The target is a beta/gamma crystallin from Edaphobacter modestus.

Target sequence: MRRGSLLFLSVILLGAKQQPAHYPLPKSADITIGQPQWKQGDIDADSCRQYHLTPEQIRKQFRTYRLLSPGDVHDSYTVFQCWINGTVKVAGKTFTWESRPGNLMETNWPDGAKKMLGGKPSGELKD

Starting minibinder sequence: PTVEERLREALAEAERLYARLEGGPVDEAVLDAAQVRWVLLQAEAGPGATPEERRIADEIGNVFYLVSERQDELLAELAQ

In silico complex, binder last:
């Protein structure tokens, strides 16, 4: 029978209680992706113009990014002056997101409150 | 039932869905409906959600993170 599976299930679910929050999208979420934006007059405009995202990348960001505090963002992430805005629609409700290079997203998914989500910190690229 | 009680029921439901993955992929419509209920409960609690309600809602999100990871693994195995 699945005795070992029951023990693994309990350990895995306890892990969910002890990690920073994640906010994955349902598969039925309708994703709209805008155009890249950047700070006007920035000499890096050509790099920002090449920034693009696919729906699959957005789903992966929502699935794998975790909730950040403002201190986390300040201490561990570079806030690039490029971004893409978009939406997700679920059950007739529309939520917004703003994704930046460097693995940062701001969104009000899923509860309507603005929050910062992040992946692997960009600042850790420095040794 | 209170919003907190309904969130605890939703957490237990998400945990049962995770356990069902031991028997193979779960119908995507079932997973989507459970996630939609989670969203609607959070909208009902609104900005006035208590710290406990927020903690439970975040825990549900983390269970759905695990569900999504396992479901994708199982579907990829079936596609081989």
């Amino acid at each position: 029978m699945r005795r070992g599976s029951l023990l693994f299930l309990s350990v895995i679910l306890l892990g969910a209680k002890q990690q920073p929050a994640h906010y994955p999208l349902p598969k039925s979420a309708d994703i709209t992706i805008g155009q890249p934006q950047w700070k006007q007059g920035d000499i890096d405009a050509d790099s920002c113009r090449q920034y693009h995202l696919t729906p699959e990348q957005i789903r992966k960001q929502f699935r794998t990014y975790r909730l950040l505090s403002p201190g986390d963002v300040h201490d561990s992430y570079t806030v690039f002056q490029c971004w893409i805005n978009g939406t997700v629609k679920v059950a007739g409700k529309t939520f917004t997101w703003e994704s930046r290079p460097g693995n940062l997203m701001e969104t009000n998914w899923p509860d309507g409150a603005k929050k910062m989500l992040g992946g692997k910190p960009s600042g850790e690229l420095k040794d | 039932p209170t919003v907190e009680e309904r969130l605890r029921e939703a957490l237990a439901e998400a945990e049962r869905l995770y356990a069902r993955l031991e028997g193979g992929p779960v119908d995507e419509a079932v997973l989507d409906a459970a996630q939609v209920r989670w969203v609607l409960l959070q909208a009902e609690a609104g900005p006035g959600a208590t710290p406990e309600e927020r903690r439970i809602a975040d825990e549900i999100g983390n269970v759905f993170y695990l569900v999504s990871e396992r479901q994708d693994e199982l579907l990829a195995e079936l596609a081989q």

All structures and outcomes described here were computed with a structural model, and none has been verified by measurement.

## Trial 1: E22R and Q35E

The binder's Glu22, on helix 1, only grazed target Ser5, while Gln35, on helix 2, hydrogen-bonded to the backbone of target Pro24 and rested on Pro26. The variant's predicted affinity was far lower than that of the starting design, which remained the running best. The model could no longer place the binder with confidence. A charged glutamate cannot donate a hydrogen bond as glutamine does, which may have mattered, though E22R could also have contributed.

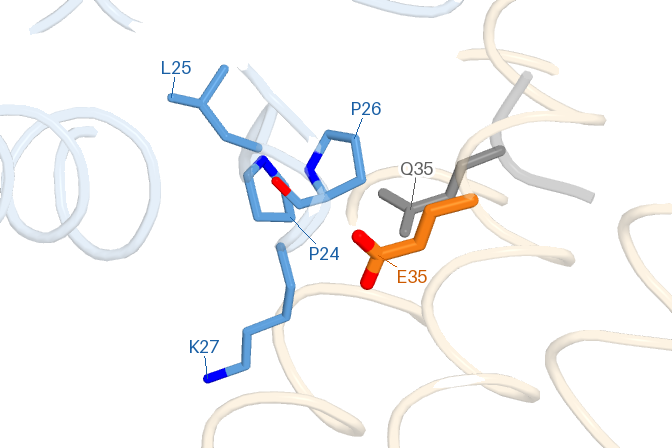
Q35E beside target Pro24, Leu25, Pro26 and Lys27, with the old side chain gray, the new one orange and target residues blue. Dashes in these pictures mark polar contacts in a single prediction; the text follows the consensus of the predictions, so the two can differ.

## Trial 2: E15R, P51E and Y65R

On helix 1, Glu15 lay against target Leu13. On helix 3, Pro51 had no stable partner and Tyr65 leaned on target His22. My read of the prediction was a gain in affinity, and all three mutations were carried forward. Arg65 kept the His22 contact, Arg15 and Glu51 made no lasting ones, and binder Tyr18 let go of target Leu9, Ile12 and Leu13. These contacts did not explain the gain, and this trial alone could not credit any one mutation.

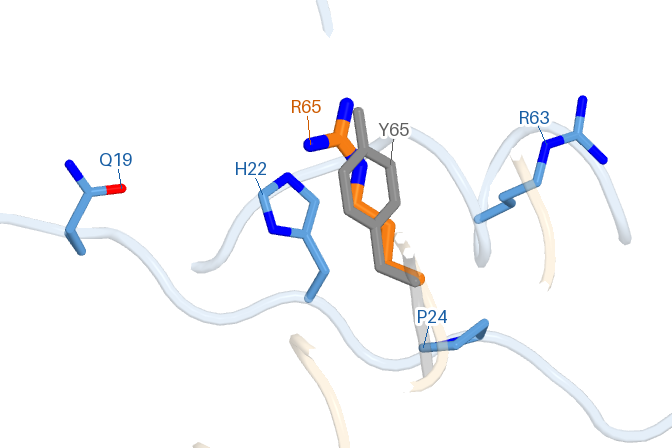
Y65R among target Gln19, His22, Pro24 and Arg63.

## Trial 3: R20E

Arg20, on binder helix 1, had no persistent contact with the target. With R20E in place, the binder was predicted to outperform the running best, and the mutation was kept. Glu20 found no partner either, while binder Glu28 lost its packing against target Lys27 and binder Gln35 its hydrogen bond to target Pro24. The contacts offered no explanation, although reversing a charge could act through longer-range electrostatics or the binder's own fold.

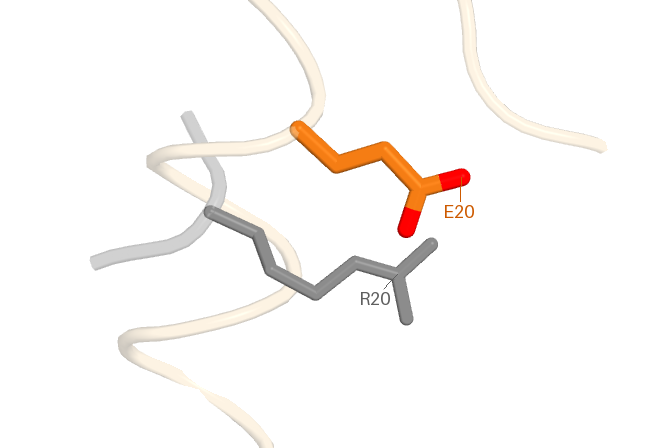
R20E, with no target residue near enough to draw.

## Trial 4: R55L and D58S

On helix 3, Arg55 touched target Gln18, and Asp58 sat against target Ala21 and Tyr23, hydrogen-bonding to the latter. Computed affinity fell far below that of the running best, so both mutations were dropped. Leu55 had no regular partner and Ser58 merely brushed Ala21. Serine was probably too short to replace the carboxylate at Tyr23, though its effect was not separated from that of R55L.

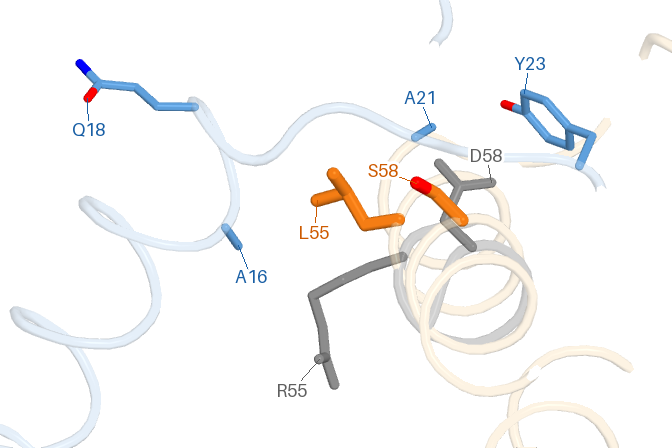
D58S and R55L with target Ala16, Gln18, Ala21 and Tyr23.

## Trial 5: R65Y

This mutation restored the binder's original tyrosine, replacing an arginine that lay against target His22 and Arg63. I read the prediction as a large loss in affinity, and Arg65 stayed. Tyr65 reached His22 but not Arg63. Binder Asn62 also moved a hydrogen bond from the backbone of target Pro20 to that of Gln19, and binder Asp72 switched its salt bridge from target Lys27 to Arg63. A rigid ring seemed to fit here less well than a flexible chain, suggesting that Y65R had contributed to the gain in trial 2.

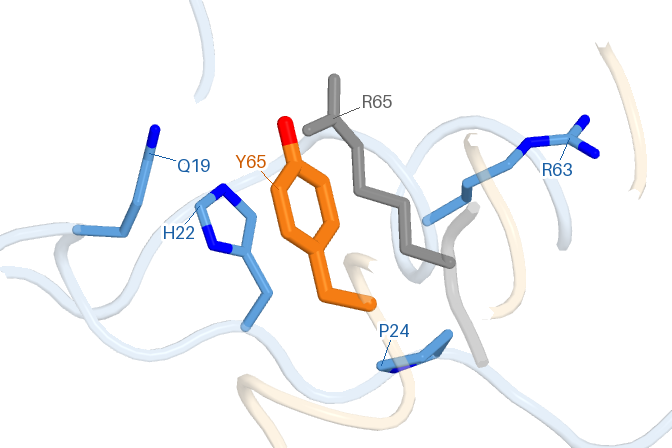
R65Y with target Gln19, His22, Pro24 and Arg63.

## Trial 6: G23N and S68L

Gly23, on helix 1, made no lasting target contact, and Ser68, on helix 3, only skimmed target Arg63. With both mutations, the binder was expected to outperform the running best, and it took over that role. Asn23 remained unengaged, but Leu68 settled onto target Pro24. Binder Glu28 regained its packing with target Lys27, and binder Asp72 its salt bridge with target Arg63. Leucine against a nonpolar proline ring was a plausible source of the gain, though G23N may have helped.

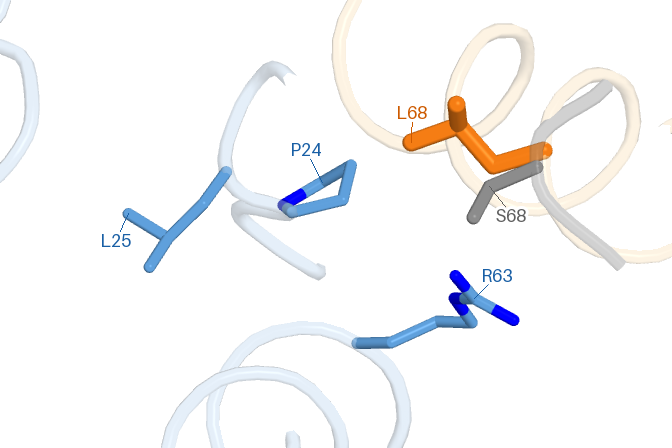
S68L beside target Pro24, Leu25 and Arg63.

## Trial 7: E28D, D58G and L68F

The binder's Glu28, on helix 2, touched target Lys27, its Asp58 held target Ala21 and Tyr23, and its Leu68 covered target Pro24. Modelled affinity was far lower than for the running best, and nothing was retained. Asp28 formed a salt bridge with Lys27 and Phe68 reached target Pro24 and Arg63, but Gly58 lost the bond to Tyr23. Removing that side chain, and putting flexible glycine in a helix, may have outweighed the added contacts.

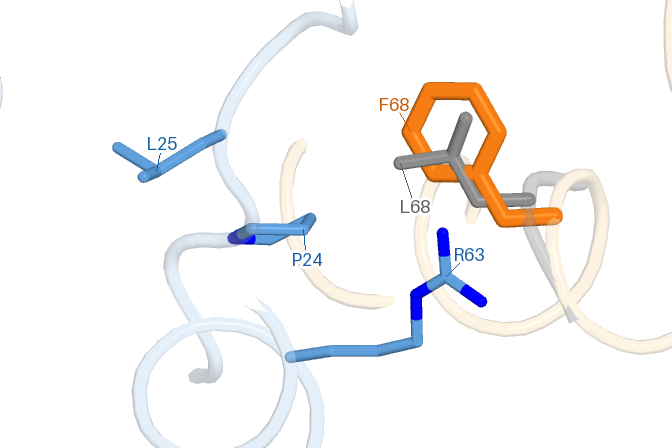
L68F beside target Pro24, Leu25 and Arg63.

## Trial 8: R65Y and L68E

In the running best, Arg65 lay along target His22 and Arg63 and hydrogen-bonded to the latter's backbone, while Leu68 rested on target Pro24. My reading of the model was a steep drop in affinity, and the pair was discarded. Tyr65 kept only His22, and Glu68 traded Pro24 for Arg63 without forming a salt bridge. Tyrosine had already been costly alone, so the glutamate's share was uncertain.

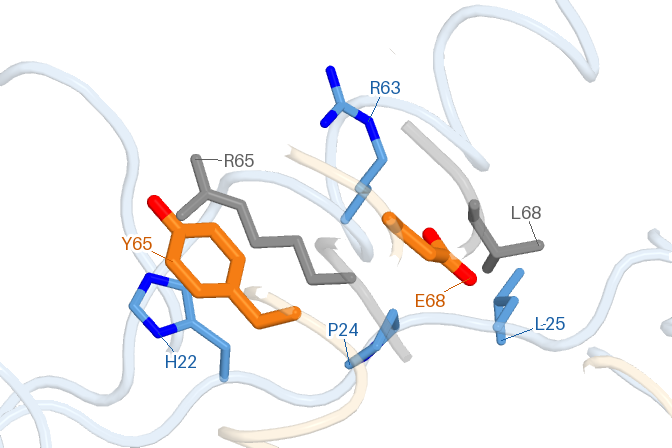
R65Y and L68E with target His22, Pro24, Leu25 and Arg63.

## Trial 9: Q42M and R65Y

The binder's Gln42, on helix 2, sat against target Asp111, and its Arg65 engaged target His22 and Arg63. With these mutations, the binder was predicted to underperform the running best by a wide margin, and neither was kept. Met42 preserved the Asp111 contact, while Tyr65 lost Arg63, which binder Leu68 picked up. The tyrosine could account for the loss, leaving methionine's effect unresolved.

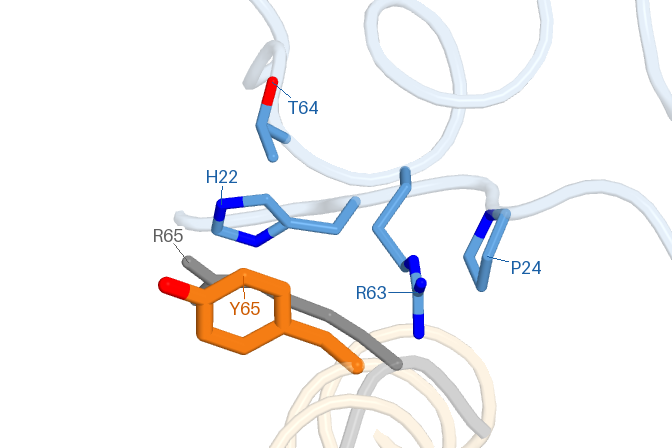
R65Y with target His22, Pro24, Arg63 and Thr64.

## Trial 10: G61A, N62Q and D72E

Along helix 3, Gly61 grazed target His22 and Pro24, and Asp72 paired with target Arg63. Binder Asn62 lay on target Ala21 and hydrogen-bonded to the Pro20 and His22 backbone and the His22 side chain. Predicted affinity was far lower, so the running best stood.

The binder shifted on the target. Ala61 met target Tyr23, while binder Trp38 lost its packing and Asp58 its hydrogen bond with that residue. Gln62 made none of asparagine's hydrogen bonds, and Glu72 lost the salt bridge. Each mutation added just one carbon, so this face of the helix probably had little room to spare.

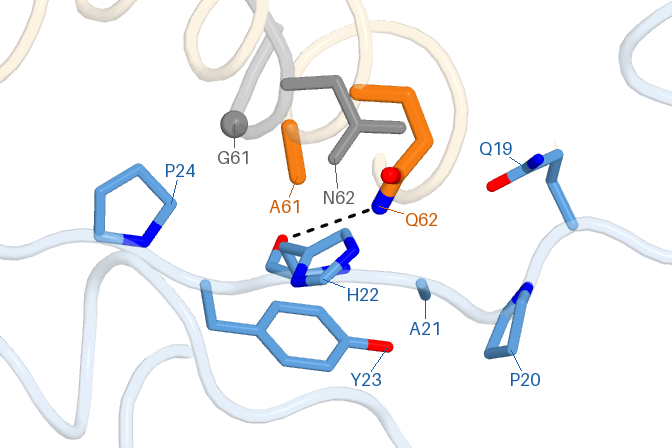
N62Q and G61A along target Gln19 through Pro24.

## Trial 11: E28Y and L68E

Binder Glu28 leaned on target Lys27, and binder Leu68 on target Pro24. I took the prediction to mean a large loss in affinity, and both mutations were set aside. Tyr28 still touched Lys27, but Glu68 made only glancing contact with target Pro24, Leu25 and Arg63. A carboxylate was probably a poor substitute for leucine against proline, even with an arginine nearby, although E28Y could not be cleared.

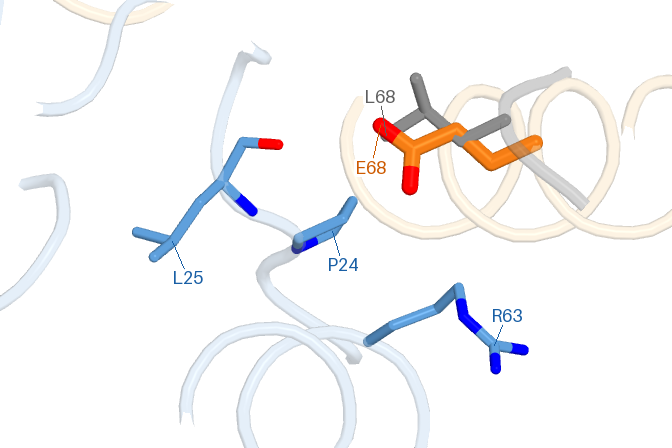
L68E near target Pro24, Leu25 and Arg63.

## Trial 12: W38D and V39Y

On helix 2, Trp38 nestled against target Tyr23 and Pro110, and Val39 against target Phe95 and Trp109. With both replaced, the binder was computed to fall far short of the running best, which was retained. No reliable binding arrangement emerged. Aspartate would put a charge against nonpolar rings, and tyrosine might overfill the space that valine occupied. Either could have disrupted this hydrophobic patch.

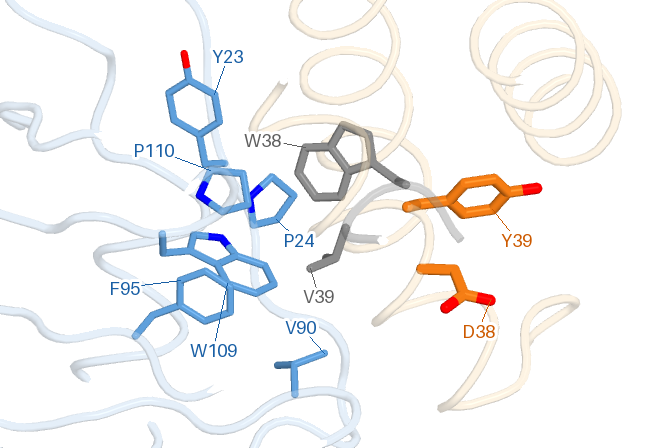
V39Y and W38D laid onto the earlier design's pose, with target Tyr23, Phe95, Trp109 and Pro110.

## Trial 13: R65M

Binder Arg65 contacted target His22 and Arg63, with a hydrogen bond to the Arg63 backbone. The variant's predicted affinity was similar to that of the running best, which kept its arginine. Met65 touched only His22, and binder Leu68 added a contact with Arg63. The charge and hydrogen bond therefore looked dispensable. Since tyrosine also touched His22 yet fared much worse, I inferred that this position favored a long, flexible side chain.

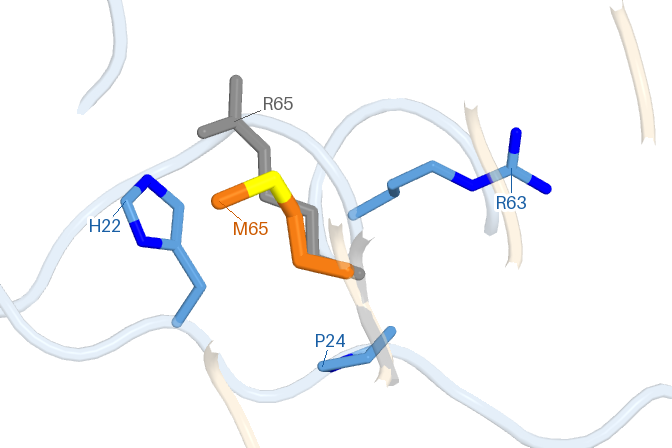
R65M with target His22, Pro24 and Arg63.

## Trial 14: V36L, D58S and E69Q

Val36, on helix 2, skimmed target Val90 and Ala91. On helix 3, Glu69 grazed target Arg63, and Asp58 held target Ala21 and Tyr23. My read of the computed result was a major loss in affinity, and none was carried forward. Leu36 and Gln69 stayed marginal, while Ser58 lost Tyr23. Helix 2 also gave up contacts with target Lys93 and Phe95. D58S, shared with trial 4, was the likeliest cause, though again it was not isolated.

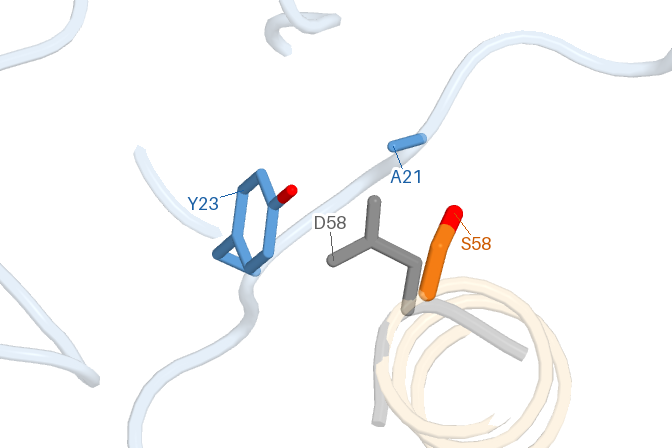
D58S beside target Ala21 and Tyr23.

## Trial 15: Q42L and N62Q

Binder Gln42 touched target Asp111, and binder Asn62 hydrogen-bonded to target Pro20 and His22. With this pair in place, the binder was predicted to trail the running best badly, and both were dropped. Leu42 reached target Pro110 as well as Asp111, while binder Trp38 lost Pro110. Gln62 still bonded to the His22 side chain but no longer to the target backbone. Its extra methylene probably pushed the amide out of register, though Leu42 may also have disturbed Trp38.

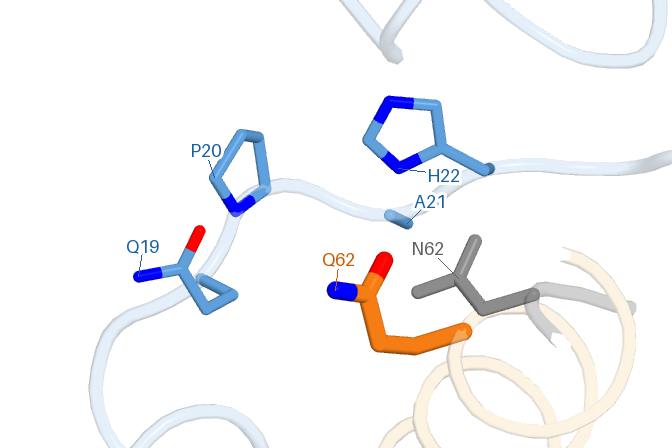
N62Q with target Gln19, Pro20, Ala21 and His22.

## Trial 16: D58Y and R65Y

The binder's Asp58 engaged target Ala21 and Tyr23, and its Arg65 spanned target His22 and Arg63. Expected affinity was far lower, leaving the running best unchanged. The binder moved, with Tyr58 against target Gln19 and Tyr65 against His22 alone, and helix 2 lost its packing with target Tyr23, Phe95 and Pro110. The bulk of Tyr58 may have caused the movement, since R65Y alone had produced no such shift.

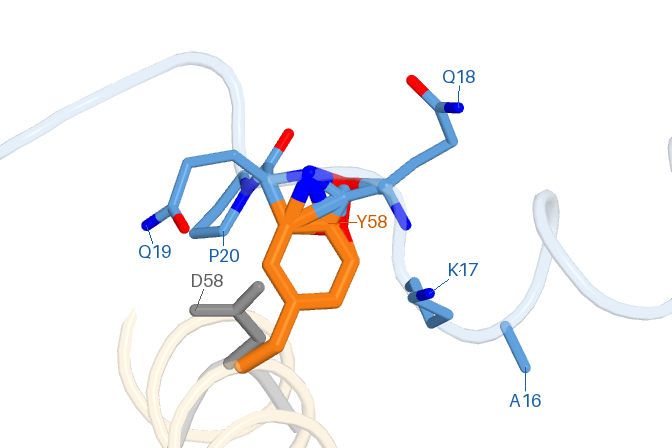
D58Y, with the old binder laid onto the new pose, beside target Ala16 through Pro20.

## Trial 17: D32N, A43E and G61N

On helix 2, Asp32 hydrogen-bonded to the backbone and side chain of target Ser28, and Ala43 touched target Lys93. Binder Gly61 lay just within reach of target His22 and Pro24. I read this prediction as a severe loss in affinity, and the mutations were discarded. The model found no dependable placement, so there were no new contacts to interpret. Neutral Asn32 might have accepted hydrogen bonds less strongly, or the larger residues at 43 and 61 might have crowded the interface.

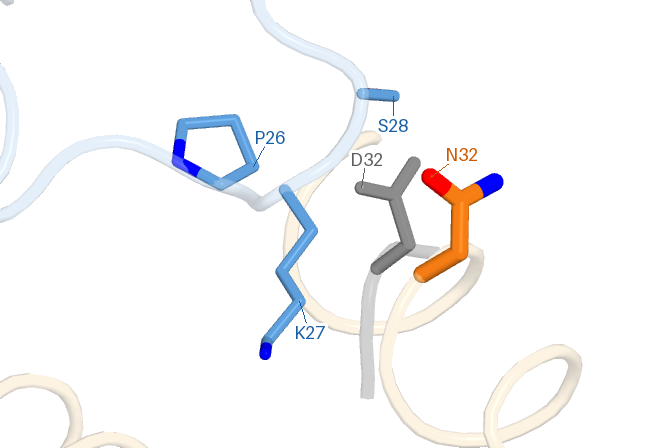
D32N laid onto the earlier design's pose, with target Pro26, Lys27 and Ser28.

## Trial 18: V36M and D72W

Binder Val36 lightly touched target Val90 and Ala91, and binder Asp72 formed a salt bridge with target Arg63. With both mutations, the binder was predicted to perform far worse than the running best, and neither was kept. Its position on the target became uncertain. Tryptophan cannot form that salt bridge, but added bulk at either site could also have been responsible.

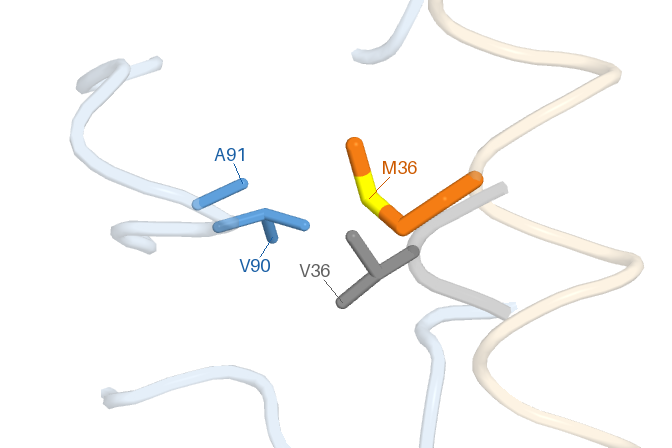
V36M beside target Val90 and Ala91.

## The overall best and what the predictions favored

The design from trial 6 finished best, with predicted binding far better than at the start. It carried E15R, R20E, G23N, P51E, Y65R and S68L, and its interface was modelled with confidence.

Final sequence: PTVEERLREALAEARRLYAELENGPVDEAVLDAAQVRWVLLQAEAGPGATEEERRIADEIGNVFRLVLERQDELLAELAQ

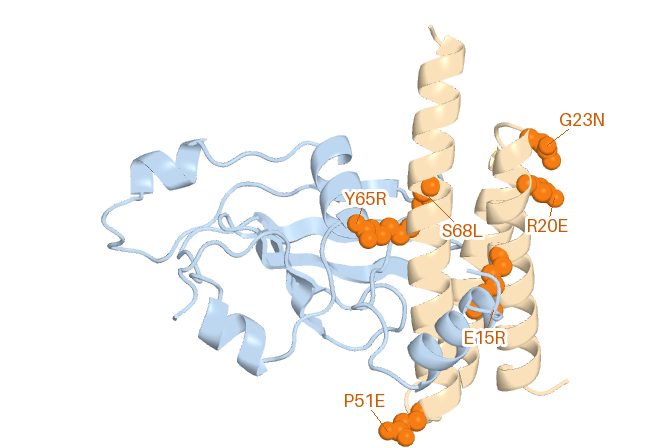
The final complex, with the target pale blue, the binder pale orange and side chains that differ from the start as orange spheres.

The predictions favored a binder that held the target's Pro20 to Ser28 stretch with helices 2 and 3. On helix 3, that meant short polar side chains: Asp58 for target Tyr23, Asn62 for target Pro20 and His22, and acidic Asp72 for target Arg63. Binder position 65 suited a flexible arginine or methionine, and position 68 a leucine against target Pro24.

On helix 2, the favored design set nonpolar Trp38 against target Tyr23 and Pro110, and compact Val39 against target Phe95 and Trp109. Around them, the binder's Asp32 bonded to target Ser28, its Gln35 met target Pro26, and its Leu40 and Ala43 lay against target Lys93.

The clearest thing to avoid in the binder was tyrosine at 65. The predictions also disfavored variants that replaced Asp58, lengthened Asn62, enlarged Gly61, put glutamate at 68 or disrupted Trp38 and Val39, although those changes were tested only in combinations.